The binder covered a surface of a Bro-N domain-containing protein where strands rich in aromatic side chains met neighbouring helices, with acidic residues around the rim. The binder was a nanobody, and residues are numbered sequentially along each chain. All structures and binding outcomes were computed from modelled interfaces, not measured.

Target sequence: MNELQTFSNSEFGAIRTIMIEEAPWFVGKDVATALGYKDTADAISRHVDIEDKRLVKVGEIPTLKTGNFGAHIINESGLYSLILSSKLPNAKKFKR

Starting nanobody, the first incumbent: DVQLQESGGGLVQAGGSLRLSCAASGSLLSFWIVGWWRQAPGKEREFVARIILSAITSLADSVKGRFTISIDSAENTLALQMNRLKPEDTAVYYCFALGRDEYWGQGTQVTVSS

Here is the predicted structure of the unmutated complex.
Amino acid sequence: MNELQTFSNSEFGAIRTIMIEEAPWFVGKDVATALGYKDTADAISRHVDIEDKRLVKVGEIPTLKTGNFGAHIINESGLYSLILSSKLPNAKKFKR
Amino acid sequence: DVQLQESGGGLVQAGGSLRLSCAASGSLLSFWIVGWWRQAPGKEREFVARIILSAITSLADSVKGRFTISIDSAENTLALQMNRLKPEDTAVYYCFALGRDEYWGQGTQVTVSS
Repeated sequence: MNELQTFSNSEFGAIRTIMIEEAPWFVGKDVATALGYKDTADAISRHVDIEDKRLVKVGEIPTLKTGNFGAHIINESGLYSLILSSKLPNAKKFKR
Repeated sequence: DVQLQESGGGLVQAGGSLRLSCAASGSLLSFWIVGWWRQAPGKEREFVARIILSAITSLADSVKGRFTISIDSAENTLALQMNRLKPEDTAVYYCFALGRDEYWGQGTQVTVSS
């Protein structure tokens, strides 16, 4: 059974992660939300290649709560793609 | 913005060990990915080791079992412990961090003599 782990800090919030075949996959909505994308589904569609994402259907991974239409997960390459495609200027410059 | 500074490189005999350290001007725990890449003369820069979300480690096949990557959160440094060094490990080693942008150190030379 694939184990769900959540990793968090003040910069990226909470990111749900699932190990599949010894490789990490990340819940796409969590990553896109942390990066400040307003439309997370659109961000994944536009910026993550088909080979770097999967749709997890309701109940397919028992520990992962999804909506009725499932949830996208992305691999390391997909994570890199979303981060580099992020155009949220100055969020890290705002501090204190 | 973010500045990365490597240290710990040098000349070492084959079979020896070195520990590289990378100091960062911002919290290493706040980056999506931190890691080490290396570049030998005449070759493309290649992946050595990384930590994703401050927790998930990944190492290149050529260094598994010999290298260990870690974050010292108290010192805010990223370390690469290199054991059983081989001449083919000779390269400039670069510290890398991925937040909103890519950040690279200036590199530290590691030379492994036979």

The first design was Ser30→Val + Ser58→Arg. Ser30, in the binder's CDR1, lay against target Glu11, while Ser58, in CDR2, had no steady partner. Predicted binding showed a gain over the start. Val30 kept the Glu11 contact, and Arg58 reached the target, forming a salt bridge with Glu76, hydrogen-bonding to the Glu22 backbone and packing on Pro24. A long cationic side chain plausibly suited this acidic edge, though neither substitution was tested alone. Both were carried forward.

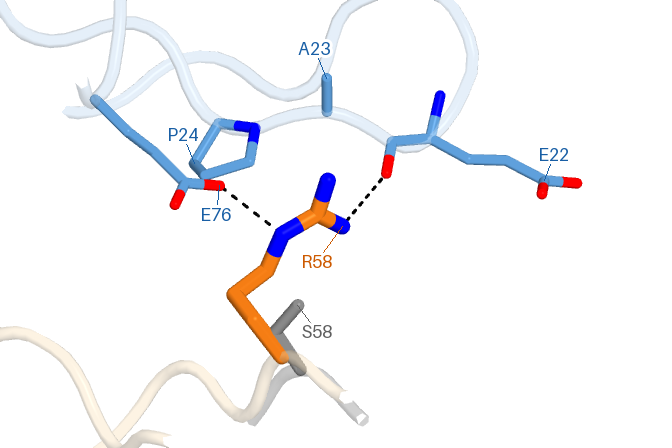
Ser58→Arg beside Glu22, Pro24 and Glu76, with the old side chain gray, the new one orange and target residues blue. Dashes in these pictures mark polar contacts in a single prediction; the description keeps to bonds found in a majority of the models.

In Ala55→Tyr + Arg58→Val, the CDR2 alanine had rested on target Phe7 and the arginine had linked Glu22 and Glu76. The modelled bond was far weaker than the incumbent's. Tyr55 kept Phe7 and hydrogen-bonded to Thr17, but Val58 had no steady contact and binder Ile56 lost Phe7. Losing the arginine's polar links probably contributed.

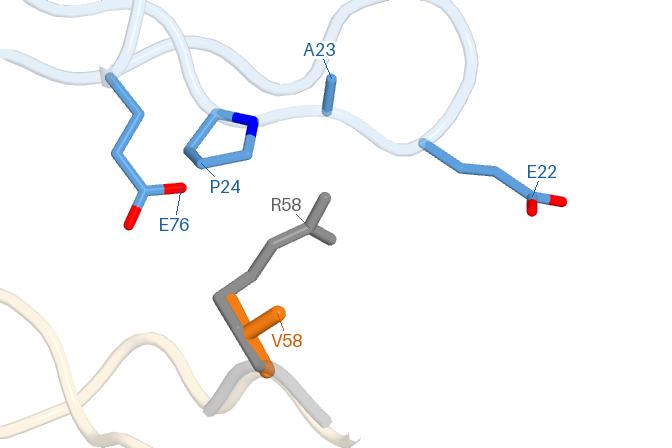
Arg58→Val near target Glu22, Pro24 and Glu76.

Arg58→Tyr + Arg100→Ala replaced the same arginine and one in CDR3 that grazed target Lys87. In a phrase, the prediction was much worse. Ala100 still brushed Lys87, whereas Tyr58 only skimmed Glu76, pointing to the missing salt bridge and backbone hydrogen bond as likely costs.

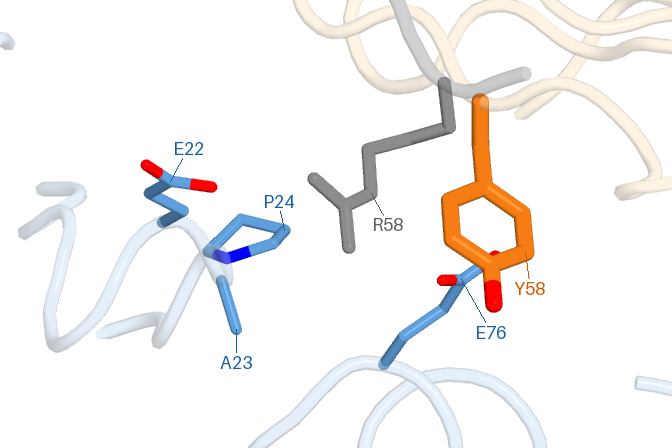
Arg58→Tyr near target Glu22, Pro24 and Glu76.

Leu53→Glu + Phe96→Leu changed a CDR2 leucine nestled among target Phe7, Phe12, Ile15 and Phe26, and a CDR3 ring at the edge of Tyr80. The computed reading was a large loss of affinity. No reliable pose emerged, perhaps because burying a carboxylate among nonpolar side chains is costly.

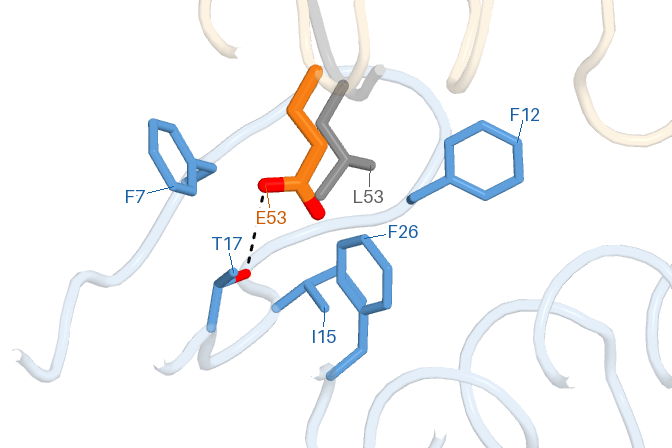
Leu53→Glu among target Phe7, Phe12, Ile15 and Phe26.

Before Ile56→Val + Glu102→Gln, the CDR2 isoleucine packed on target Phe7, Pro24 and Phe26, and the CDR3 glutamate brushed Leu84 and Lys87. The result was a predicted loss relative to the incumbent. The shorter Val56 missed Phe26 and Gln102 had no steady partner, although binder Arg50 gained a hydrogen bond to Tyr80. Reduced packing or the lost charge near Lys87 could have been responsible.

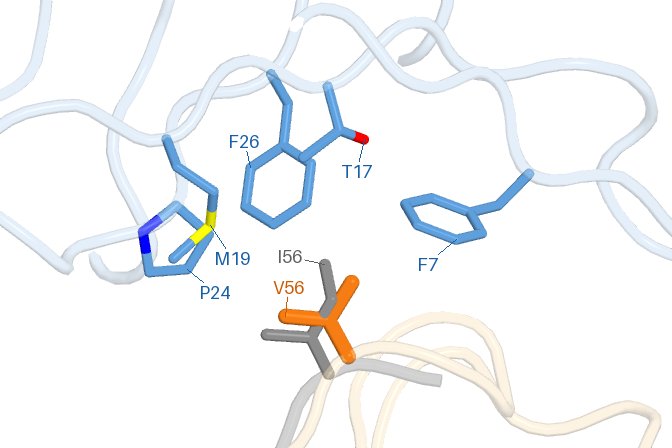
Ile56→Val beside target Phe7, Pro24 and Phe26.

Leu53→Gln + Arg100→Gln altered the leucine in the target's aromatic cluster and the arginine beside its Lys87. Binding was expected to be far weaker. Gln53 kept all four neighbours and Gln100 had none, while binder Trp37 picked up target Phe94 and Lys95, and Arg50 bonded to Tyr80. The contacts did not explain the loss, but an amide probably fared poorly in so oily a site.

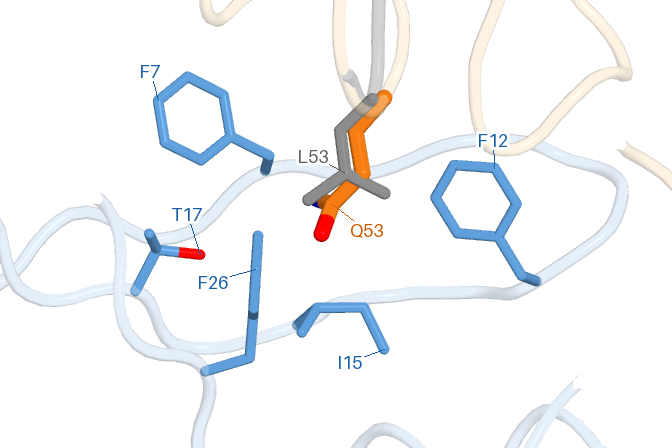
Leu53→Gln among target Phe7, Phe12, Ile15 and Phe26.

Val30→Asp + Leu53→Arg replaced the valine on target Glu11 and, again, the leucine among the phenylalanines. The forecast came out much worse. The complex could not be placed with confidence. Aspartate may have repelled Glu11, and arginine, like the other polar replacements for Leu53, presumably mismatched the hydrophobic cluster.

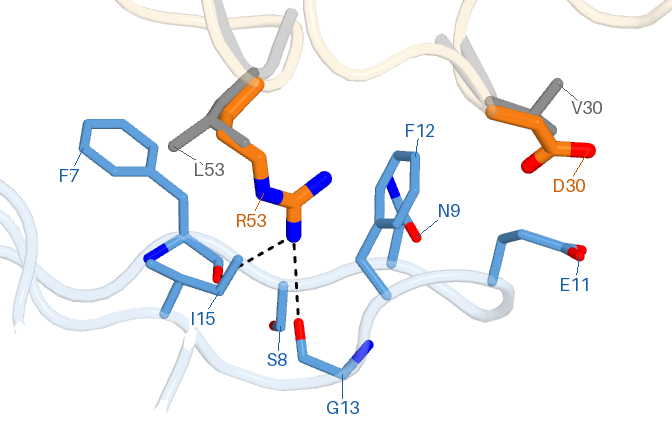
Val30→Asp + Leu53→Arg near target Phe7, Glu11, Phe12 and Ile15.

Trp32→Met + Ile33→Gln changed CDR1, where the tryptophan filled a pocket of target Phe12, Ile15, Val31, Ala34, Leu35, Leu79 and Ile83, and the isoleucine lay on Tyr80. Modelled affinity fell sharply. Met32 no longer reached Val31, Ala34 or Leu79, and Gln33 left Tyr80. A slim chain likely could not fill the space of the broad indole.

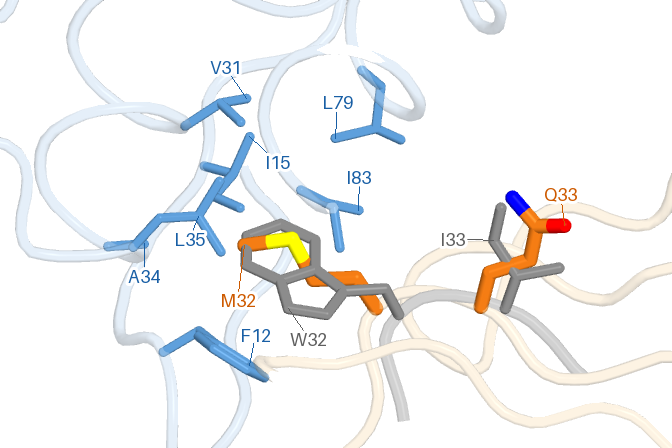
Trp32→Met + Ile33→Gln at the target pocket including Phe12, Val31, Leu35 and Ile83.

In Arg50→Ser + Phe96→Leu, the CDR2 arginine had formed a salt bridge with target Glu76, and the phenylalanine had grazed Tyr80. Predicted binding was roughly at parity with the incumbent, which stayed. Ser50 hydrogen-bonded to Glu76 and Leu96 packed on Tyr80. Binder Ile33 and Ile56 gained Leu79 and Thr17 respectively, while Arg58 lost its Glu22 bond. The gains and losses may have cancelled.

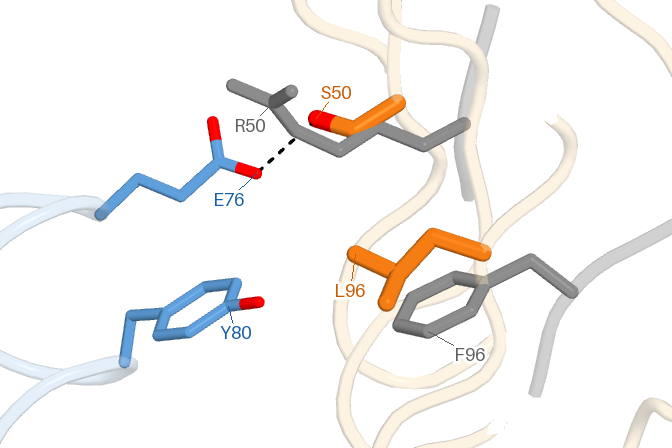
Arg50→Ser + Phe96→Leu beside target Glu76 and Tyr80.

Ala55→Val + Leu98→Val altered the alanine on target Phe7 and a CDR3 leucine on Tyr80 and Ile83. The computed bond was weaker than the incumbent's. Val55 stayed on Phe7, but Val98 traded both helix contacts for Phe94, suggesting that leucine's extra reach mattered.

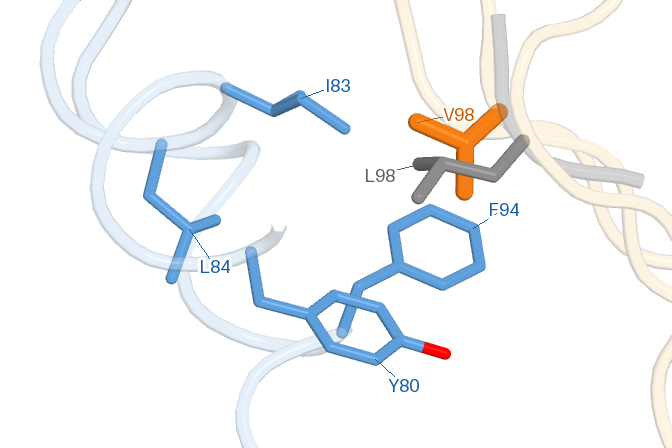
Leu98→Val near target Tyr80, Ile83 and Phe94.

Ile52→Leu + Phe96→Asp replaced a CDR2 isoleucine against target Phe26 and Glu76, and the ring skirting Tyr80. In a word, the prediction was better. Leu52 kept the same partners and Asp96 had no steady contact. However, binder Ile33 gained Ile83, and Arg50 both packed on and hydrogen-bonded to Tyr80. The neighbours may have settled closer to the helix, though the credit could not be divided. This design became the incumbent.

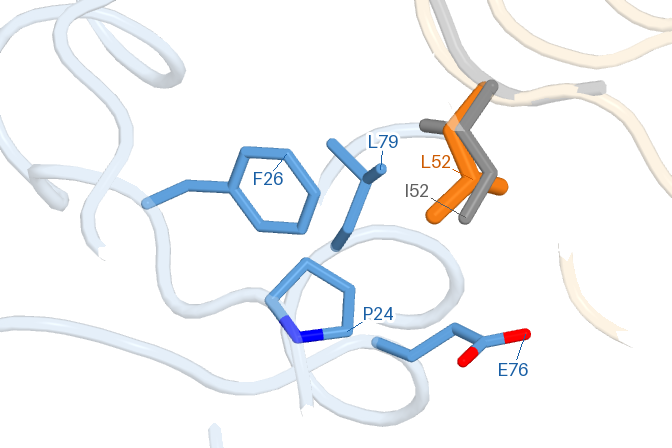
Ile52→Leu beside target Phe26 and Glu76.

Arg58→Leu + Leu98→Asp removed the arginine spanning target Glu22, Pro24 and Glu76, and the leucine now lying on Tyr80, Ile83 and Leu84. The expected effect was a large drop in affinity. Leu58 packed on Pro24 and Glu76 without polar bonds, and Asp98 exchanged its packing for a salt bridge to Lys87. That exposed ion pair probably could not repay both losses.

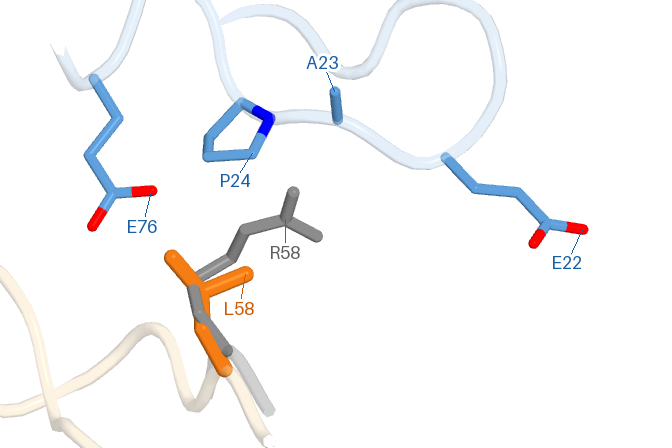
Arg58→Leu near target Glu22, Pro24 and Glu76.

Phe31→Met + Ala55→Gly changed a CDR1 residue grazing target Phe12 and the alanine on Phe7. The result was a large predicted loss. Met31 still grazed Phe12, but Gly55 scarcely met Phe7. Binder Ile33 lost Ile83, and Arg58 lost Glu22 and Pro24. Glycine may have loosened CDR2 as well as removing a packing methyl group.

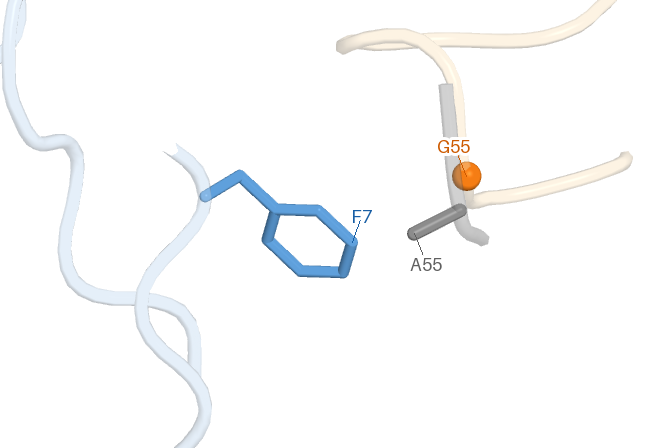
Ala55→Gly beside target Phe7.

Leu52→Asn + Arg58→Lys replaced the leucine on target Phe26 and Glu76, and the arginine bonded to Glu22 and Glu76. Modelled binding was far weaker, and no dependable pose was found. Asparagine may have been too polar for Phe26, while lysine kept the charge but lacked arginine's broad hydrogen-bonding group.

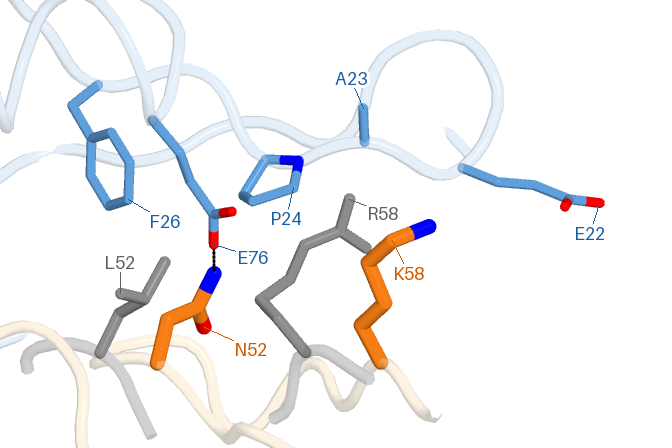
Leu52→Asn + Arg58→Lys near target Glu22, Phe26 and Glu76.

Arg58→Tyr + Asp101→Glu changed that arginine and a CDR3 aspartate brushing target Lys87. The computed verdict was much worse. Tyr58 packed on Pro24 and Glu76, Glu101 skimmed Lys87 and Lys95, and binder Leu98 lost Leu84. Packing again seemed a poor replacement for the arginine's polar bonds.

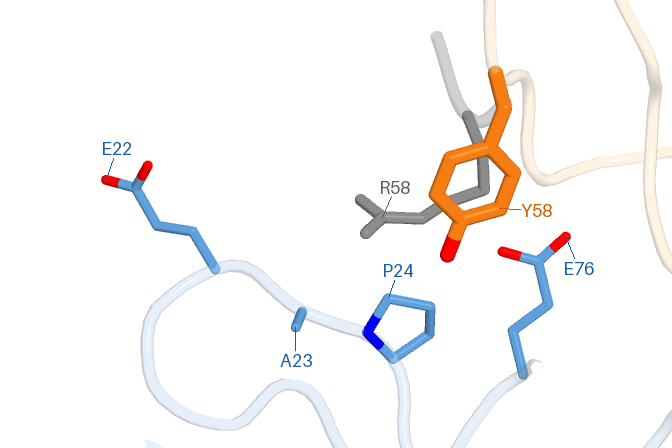
Arg58→Tyr beside target Glu22, Pro24 and Glu76.

In Arg50→Trp + Gly99→Ser, the arginine had engaged target Glu76 and Tyr80, and the CDR3 glycine had brushed Ile83 and Lys87. Affinity was predicted to fall steeply. Trp50 packed on both partners and hydrogen-bonded to Glu76, Ser99 brushed only Ile83, and binder Leu52 lost Glu76. Since serine at position 50 had been tolerated, tryptophan's bulk or a stiffened CDR3 seemed a likelier cause than lost charge alone.

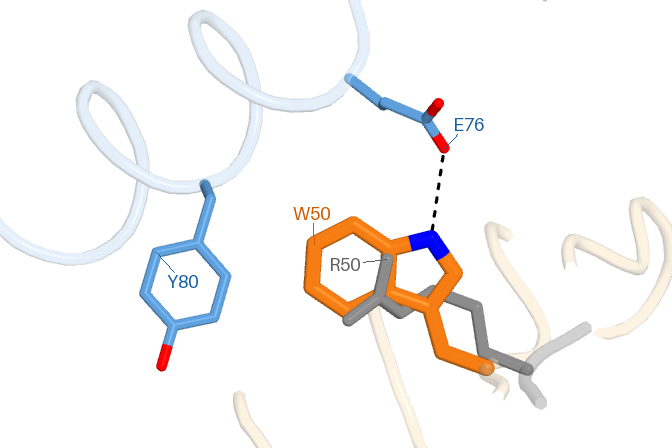
Arg50→Trp beside target Glu76 and Tyr80.

The best design combined Ser30→Val + Ile52→Leu + Ser58→Arg + Phe96→Asp. It was predicted to bind far better than the start, with a confidently modelled interface.

Final sequence: DVQLQESGGGLVQAGGSLRLSCAASGSLLVFWIVGWWRQAPGKEREFVARILLSAITRLADSVKGRFTISIDSAENTLALQMNRLKPEDTAVYYCDALGRDEYWGQGTQVTVSS

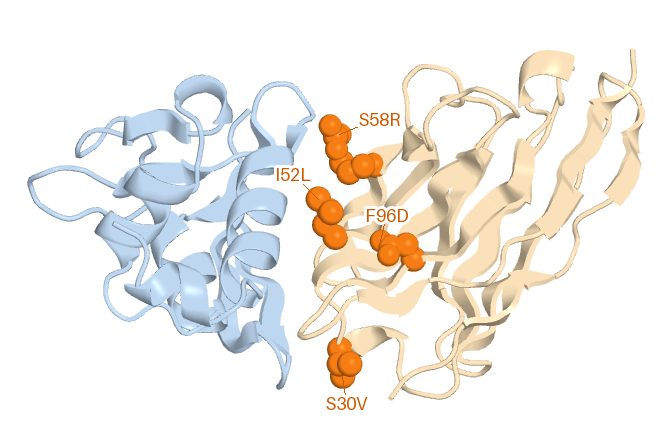
The whole final complex, with the target pale blue, the binder pale orange and side chains that differ from the start as orange spheres.

The predictions favored a hydrophobic centre with polar anchors at its edge, although paired substitutions left each position's share uncertain. On the binder, that meant a large aromatic at 32 for the pocket between the target's strands and helices, and leucine at 53 for its phenylalanine cluster. Full-length aliphatic side chains were favored at 52 and 56 against target Phe26, and at 33 and 98 against Tyr80 and Ile83, with alanine at 55 on Phe7. Arginine at 58, linking target Glu76 to the Glu22 backbone, was preferred to every replacement tried, while 50 accepted arginine or serine and 96 needed no aromatic ring. The changes to avoid were polar or charged groups in the hydrophobic sites, shortened packing residues, the loss of Arg58 and, more tentatively, bulk at 50.